# Side-chain chemistry of a minibinder against the UPF0342 protein DCD97_07020

A surface that mixes aromatic rings with charged and polar groups poses a double problem: a binder must cover the rings without leaving their neighbours short of partners. The helical site on DCD97_07020, a UPF0342 protein from a Bacillota bacterium, is of this kind, and it was approached with a 68-residue minibinder. All structures and changes in binding came from computation, not experiment.

Target sequence: MNVYDYAHALSKAIRASSEYRDFKKALENLEKDSAAKEMLSDFRKNQWELQQQKLSGQEISSEQEQRLSRAWEIIKLNMVIKEYLETEYRFSVMLADIQKIIGEPLEEVAALEKEKTRPEQSQSEEQQKE

Starting binder: SERKERLRRQAENYIEIMRPRLPGDDFKRFEAMIQNIVDDADDEDSDSEILMAASFLFQIYLEALANA

Co-folded model of the target and the binder:
Amino acid sequence: MNVYDYAHALSKAIRASSEYRDFKKALENLEKDSAAKEMLSDFRKNQWELQQQKLSGQEISSEQEQRLSRAWEIIKLNMVIKEYLETEYRFSVMLADIQKIIGEPLEEVAALEKEKTRPEQSQSEEQQKE
Amino acid sequence: SERKERLRRQAENYIEIMRPRLPGDDFKRFEAMIQNIVDDADDEDSDSEILMAASFLFQIYLEALANA
């Protein structure tokens, strides 16, 4: 089985995971609950607006940040939103763990590149002088 | 903390995934948003605030994927 066959198998395994299925189900339940959907949407709109202010160079007051934090705690009391956020987090954790595993070969190459540029590689310099 | 380290790793992953998928200016805005969130979270001790940051990073990433 070649590398690409394993990559496709991994994609299939992700789709079969409880993390993926639970997140998809929670998303579907959120879409069916208009009150929960609107509440989360309003929160996300406020998050986005503050981020755009930061990108434009505007300062964000501590009052604005505290208001967002309090709203976050309130929306988590809605059971449909709570389940969505919990499954979202679990799914994001699984993806990060997979990316770490896949990234290990690149980290090894990066370490070899650092060895190539280290100032203390005198053997290579001695060979060049010869 | 472990939660902060995971947040940084998630941010790095999203940036590298989106780098070949977004046009230059769109990628620069995406990267700046991700970095701002991570930088703000580095000053936080609250698990709730770190989890809020993680959820926001993921939503930004999902939106970028949908529009790429």

Numbered positions refer to the binder, and residues written with a letter and number belong to the target. Each design was built from, and compared with, the best so far, called the working design.

## 1. Positions 14, 29 and 58

The first substitutions were Y to H at position 14, R to K at 29 and F to L at 58. The tyrosine (helix 1) grazed S92 and the arginine (helix 2) grazed L55, while the phenylalanine (helix 3) lay against F23, E88, F91, S92 and L95. The design ranked far worse. No reliable pose emerged, so the loss of that ring was only a suspected cause.

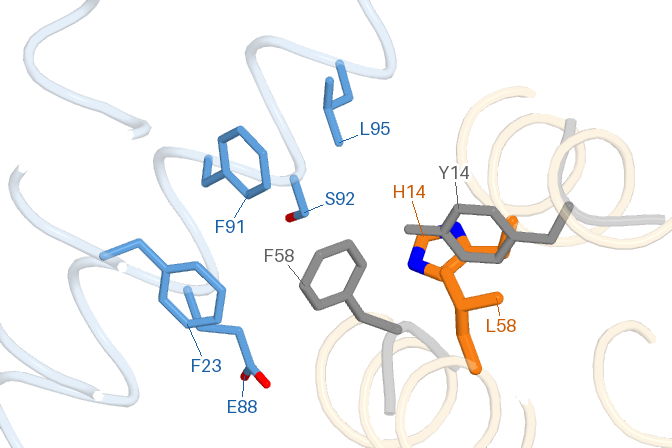
F to L at 58 and Y to H at 14, overlaid on the earlier pose near F23, F91 and L95, with old side chains gray, new ones orange and target residues blue. Each close-up shows one of several predicted models, with close polar atoms joined by dashes; the text follows the consensus of the predictions, so the two can differ.

## 2. Positions 10, 36 and 55

This design changed Q to N at position 10, N to D at 36 and S to I at 55. The glutamine had hydrogen-bonded to S92 and the serine to R44 and E88, while the asparagine skirted Q51, K54 and L55. The predicted effect was negative. The aspartate engaged Q51 and K54, and the new asparagine met A96, but isoleucine packed on L85, perhaps a poor exchange for the serine's hydrogen bonds.

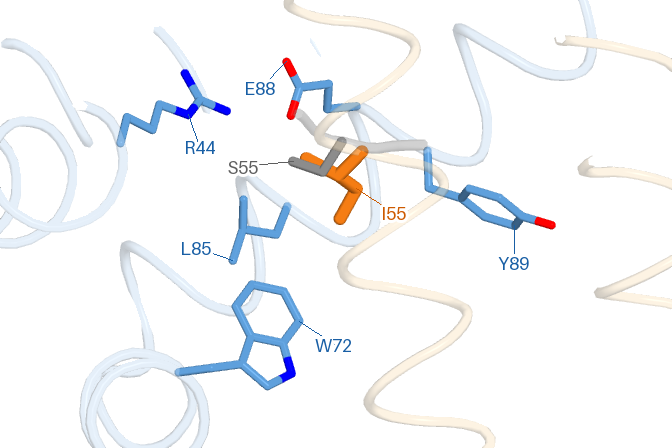
S to I at 55, with R44, L85 and E88.

## 3. Positions 37, 55 and 59

Next came I to R at position 37, S to P at 55 and Q to E at 59. The isoleucine brushed Q51, the serine bonded to R44 and E88, and the glutamine rested on R44 while bonding to Y84 and E88. Binding became much less likely, by the model, and no pose was dependable. Proline may have disrupted helix 3, and glutamate may have repelled E88.

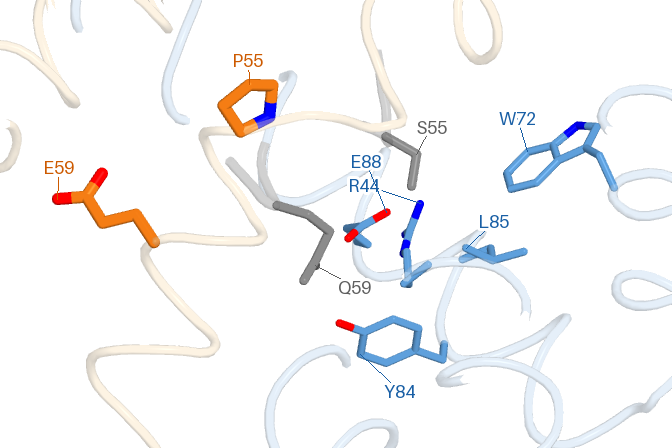
Q to E at 59 and S to P at 55, overlaid on the earlier pose near R44, Y84 and E88.

## 4. Positions 6, 32 and 33

The substitutions were R to M at position 6, A to T at 32 and M to Y at 33. The arginine lay on V93 and paired with D97, the alanine grazed L55, and the methionine covered W48, Q51 and L55. The design ranked worse. Threonine packed on L55 and tyrosine added hydrogen bonds to Q51 and Q52, but the new methionine met Y89 instead, possibly making the lost salt bridge the greater cost.

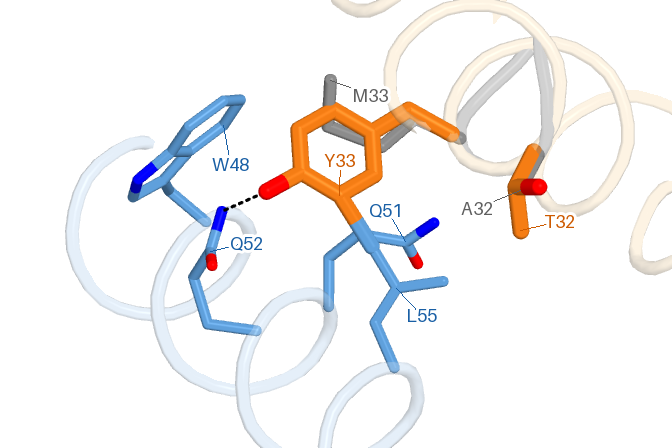
M to Y at 33 and A to T at 32, with the old binder overlaid on the new pose near W48, Q51, Q52 and L55.

## 5. Positions 17, 37 and 58

I to G at position 17 accompanied I to Q at 37 and F to K at 58. The isoleucines had packed on Q99 and brushed Q51, respectively, and the phenylalanine lay by F23, F91 and L95. The combination was expected to hurt greatly. Lysine bonded to E88 and S92, but the pose shifted, breaking links to K54, F43 and R44. A charge probably suited this partly nonpolar patch poorly, and glycine may have loosened helix 1.

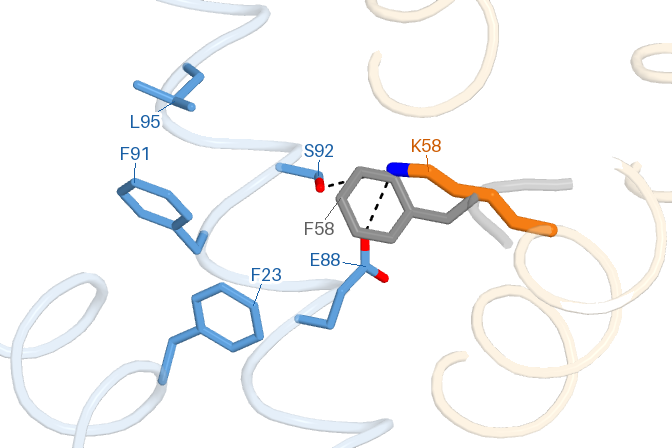
F to K at 58, with F23, E88, F91, S92 and L95.

## 6. Positions 6, 52 and 59

Here the changes were R to H at position 6, M to F at 52 and Q to K at 59. These residues had paired with D97, packed on F43 and W72, and bonded to Y84 and E88, respectively. The predicted effect was strongly negative. Phenylalanine additionally reached L40 and L85, but histidine lost the salt bridge, and lysine sat close to R44, which probably repelled it.

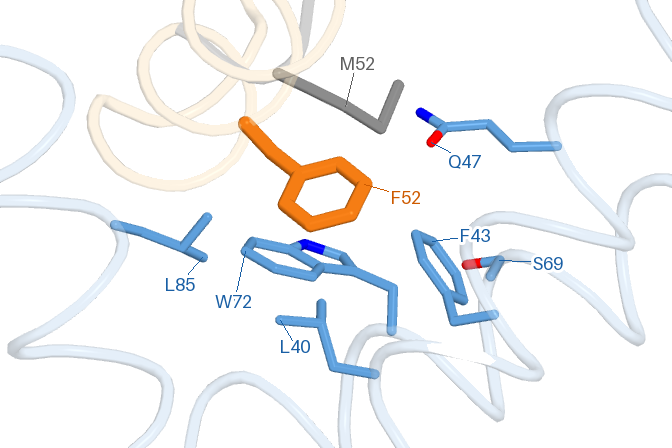
M to F at 52, with L40, F43, W72 and L85.

## 7. Positions 17, 49 and 58

The design combined I to A at position 17, E to D at 49 and F to Y at 58. The original side chains touched Q99, S69 and the patch around F91, respectively. It ranked far worse. Without a trustworthy pose, the loss could not be traced to particular contacts.

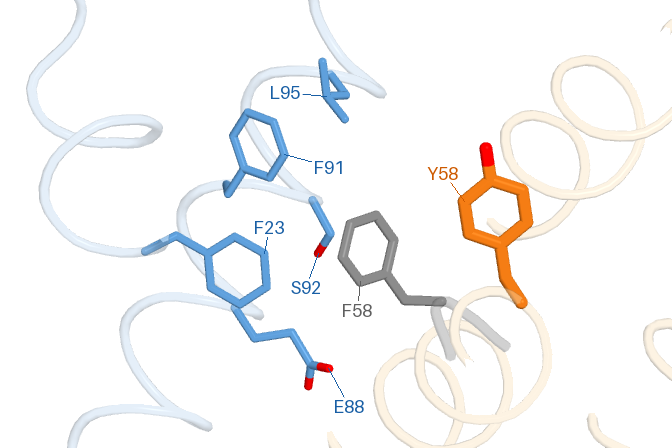
F to Y at 58, overlaid on the earlier pose near F23, F91 and L95.

## 8. Positions 32, 49, 58 and 60

The substitutions were A to S at position 32, E to R at 49, F to Y at 58 and I to W at 60. Alanine and isoleucine had only grazed L55 and W48, whereas glutamate bonded to S69 and phenylalanine lay by F91. By the model, the design was far less likely to bind. Arginine packed on W72 and tryptophan on W48, but tyrosine lost F23, F91 and L95, perhaps because its hydroxyl fitted poorly there.

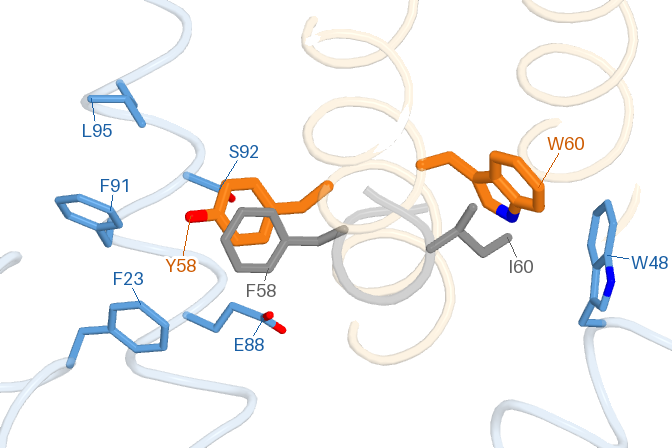
F to Y at 58 and I to W at 60, with F23, W48, F91 and L95.

## 9. Positions 40, 48 and 59

D to Q at position 40 was joined by S to H at 48 and Q to R at 59. The aspartate had paired with K54, the serine bonded to E73, and the glutamine bonded to Y84 and E88. The ranking fell sharply. Histidine settled on W72, but the K54 salt bridge vanished, and arginine, like lysine before it, put a probably unfavorable charge beside R44.

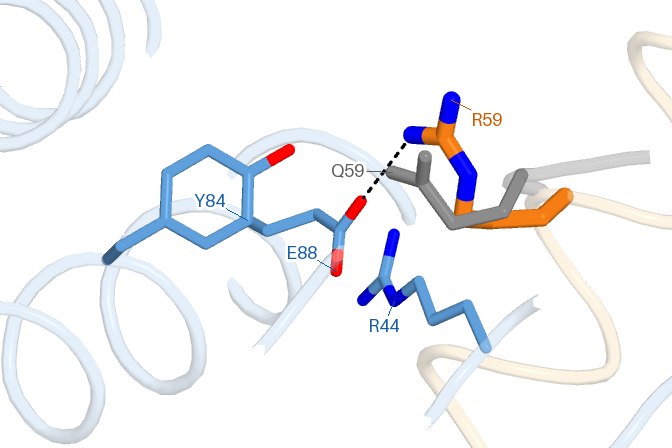
Q to R at 59, with R44, Y84 and E88.

## 10. Positions 13, 36 and 60

This design changed N to L at position 13, N to S at 36 and I to L at 60. The old contacts were all marginal: A96 and Q99 for the first, Q51, K54 and L55 for the second, and W48 for the third. The predicted effect was positive, and this became the working design. Leucine at 13 packed on A96 and Q99, while serine bonded to Q51 and lay against L55. Positions 37 and 40 also engaged Q51, suggesting that helix 2 sat more snugly, although position 59 lost its bond to E88.

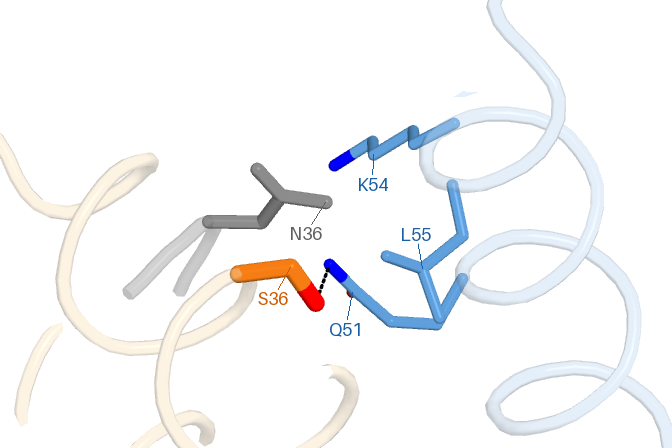
N to S at 36, with Q51, K54 and L55.

## 11. Positions 14, 33 and 36

The next substitutions were Y to S at position 14, M to Y at 33 and S to F at 36. The tyrosine grazed S92, the methionine covered W48, Q51, Q52 and L55, and the serine bonded to Q51. The design ranked much worse and had no reliable pose. The added rings may have crowded helix 2 against the target.

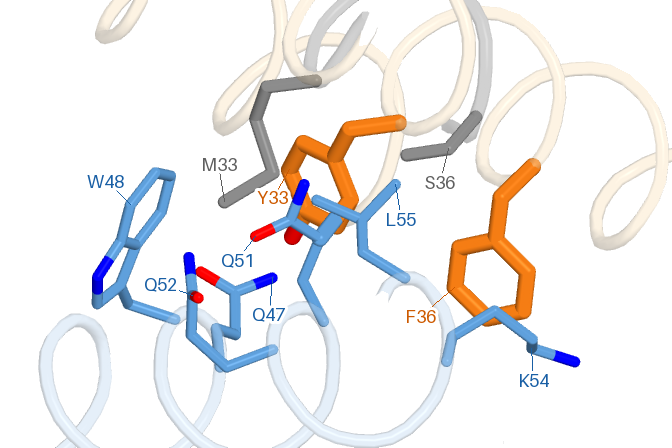
M to Y at 33 and S to F at 36, with W48, Q51 and L55.

## 12. Positions 8, 10, 59 and 62

R to K at position 8 came with Q to D at 10, Q to F at 59 and L to K at 62. The arginine had no stable contact, the glutamines bonded to S92 and rested on R44, respectively, and the leucine grazed F23. The set was expected to help and was carried forward. Phenylalanine packed on R44, possibly as a cation–π pair, while lysine at 62 bonded to Y84 and paired with E88. These gains plausibly outweighed the hydrogen bonds lost at positions 10 and 55.

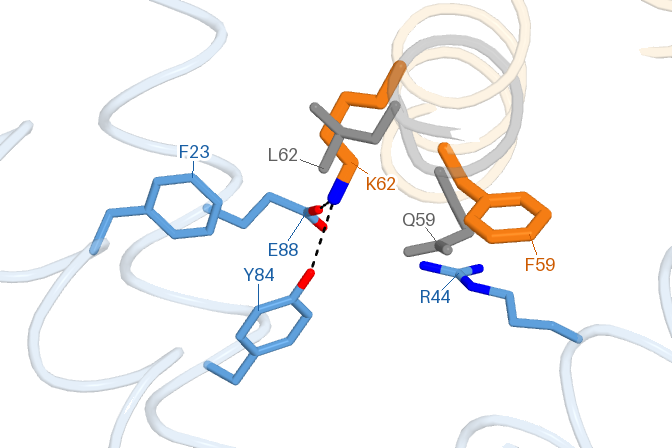
Q to F at 59 and L to K at 62, with R44, Y84 and E88.

## 13. Positions 6, 48 and 56

The changes were R to I at position 6, S to H at 48 and F to Y at 56. The arginine paired with D97, the serine bonded to W72, E73 and K76, and the phenylalanine covered Q47, W48 and Q51. Binding was less likely, by the model. Histidine bonded to S69 and E73, and tyrosine to Q51, but the probable costs were the lost D97 salt bridge, the ring's departure from W48 and lost contacts along helix 2.

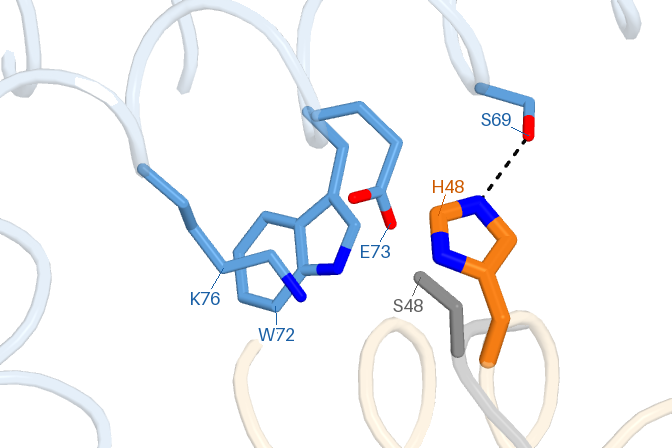
S to H at 48, with S69, W72, E73 and K76.

## 14. Positions 6, 36, 37 and 40

This design combined R to H at position 6, S to T at 36, I to Y at 37 and D to Y at 40. The arginine paired with D97, the other residues all engaged Q51, and the aspartate also paired with K54. It ranked far worse. Positions 36 and 37 packed on Q51, but the salt bridges and the hydrogen bonds to Q51 disappeared, which probably explained the decline.

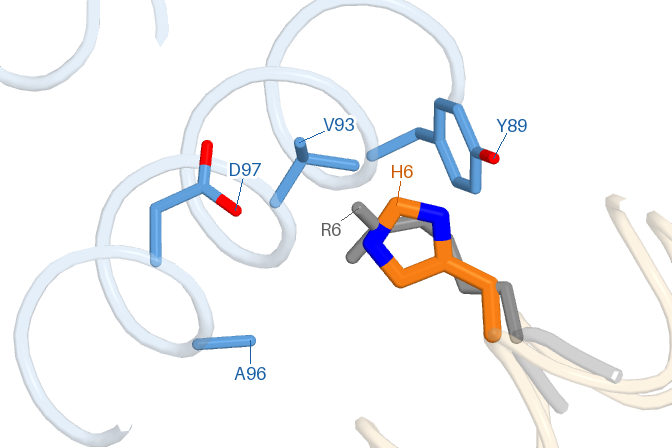
R to H at 6, with V93 and D97.

## 15. Positions 37, 51 and 56

I to L at position 37 accompanied L to E at 51 and F to M at 56. The old residues packed on Q51, on Y89, and across Q47, W48 and Q51, respectively. The predicted effect was roughly neutral, and the working design stood. Glutamate formed a salt bridge with K76, perhaps offsetting the packing lost on Y89, W48 and Q51.

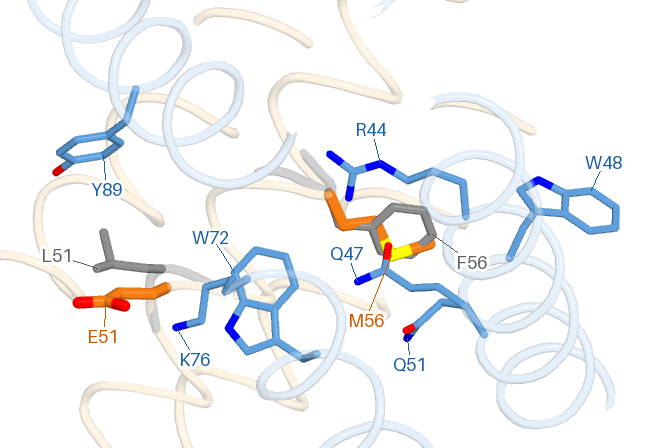
F to M at 56 and L to E at 51, with W48, Q51, K76 and Y89.

## 16. Positions 52, 58 and 59

The substitutions were M to R at position 52, F to I at 58 and F to Q at 59. The methionine lay on F43 and W72, the first ring on E88, F91 and S92, and the second on R44. Together the changes were expected to hurt badly. Isoleucine traded F91 for Y89, and glutamine bonded to R44. Arginine reached S69 but put a charge against F43 and W72, a likely liability.

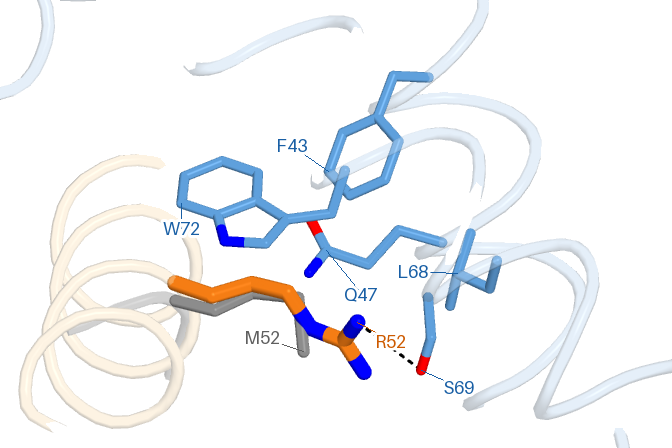
M to R at 52, with F43, S69 and W72.

## 17. Positions 13, 51, 55 and 59

Here the changes were L to Y at position 13, L to W at 51, S to Q at 55 and F to Y at 59. The leucines packed on A96 and Q99 and on Y89, respectively, while serine and phenylalanine engaged R44. The design ranked worse. Tryptophan spread from W72 to Y89, but position 13 lost contact, position 55 gave up R44 and position 52 left F43. The extra bulk may have displaced useful contacts.

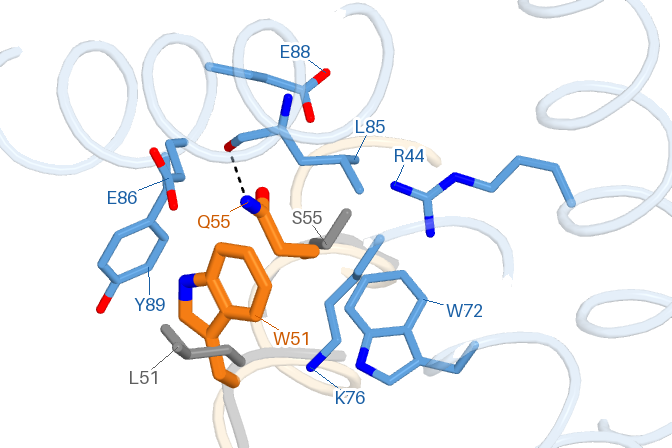
S to Q at 55 and L to W at 51, with R44, W72, L85 and Y89.

## 18. Positions 3, 17 and 58

R to L at position 3 came with I to V at 17 and F to I at 58. The first two residues grazed Y89 and Q99, and the ring lay on E88, F91 and S92. This design was more likely to bind, by the model, and became the working design. Isoleucine again reached Y89, position 49 bonded to S69, and position 55 added a backbone hydrogen bond with R44. Helix 3 may have seated better, and the result implicated the other substitutions in design 16.

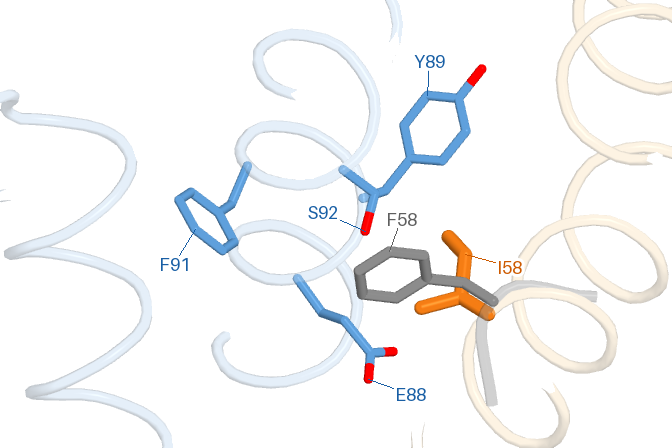
F to I at 58, with E88, Y89, F91 and S92.

## 19. Positions 40, 56 and 59

The design changed D to E at position 40, F to L at 56 and F to Y at 59. The aspartate engaged Q51 and K54, and the rings covered Q47, W48 and Q51, and R44, respectively. The predicted effect was strongly negative. Glutamate kept the salt bridge but lost Q51, and tyrosine reached W48 as leucine left it. Helix 1 also lost V93, D97 and Q99, which may have mattered more.

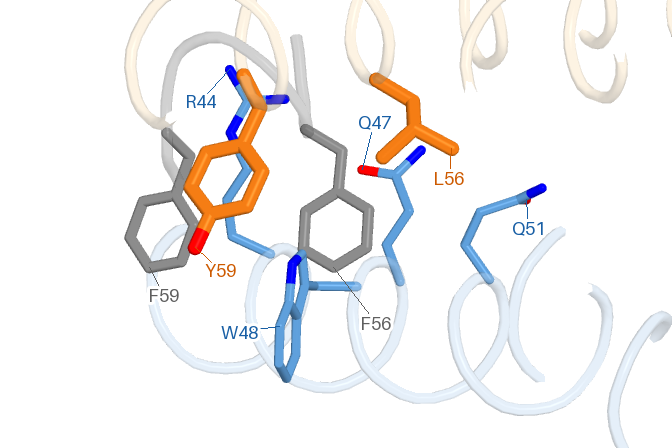
F to L at 56 and F to Y at 59, with R44, Q47, W48 and Q51.

## What the predictions favored

Design 18, which included the substitutions of designs 10 and 12, was the best overall. It ranked far better than the starting binder, and its interface was predicted with confidence.

Final binder: SELKERLKRDAELYIEVMRPRLPGDDFKRFEAMIQSIVDDADDEDSDSEILMAASFLIFLYKEALANA

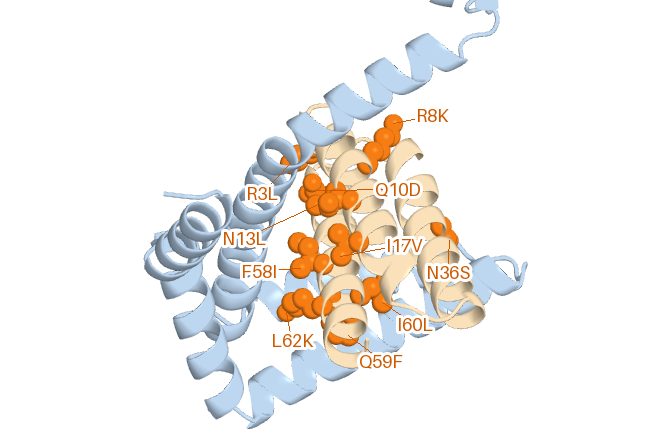
The final complex, with the target pale blue, the binder pale orange and side chains that differ from the start as orange spheres.

Because substitutions came in groups, the preferences at single positions remained inferences. On helix 3, the predictions favored methionine at 52 against F43 and W72, a small serine at 55 bonding to R44, and phenylalanine at 56 over W48 and at 59 against R44. Isoleucine at 58 suited the surface by Y89 and S92. Position 51 seemed to tolerate either leucine on Y89 or glutamate beside K76.

Around this core, they favored complementary charges: arginine at 6 for D97, aspartate at 40 for K54 and lysine at 62 for E88. Leucine at 13 covered A96 and Q99, and methionine at 33 covered W48 and L55. Serine at 36, serine at 48 and glutamate at 49 supplied hydrogen bonds to Q51, E73 and S69, respectively.

The predictions argued against charge at 52, 58 or 59, rings at 33 or 36, replacing the serine at 55, and giving up the salt bridges to D97 and K54.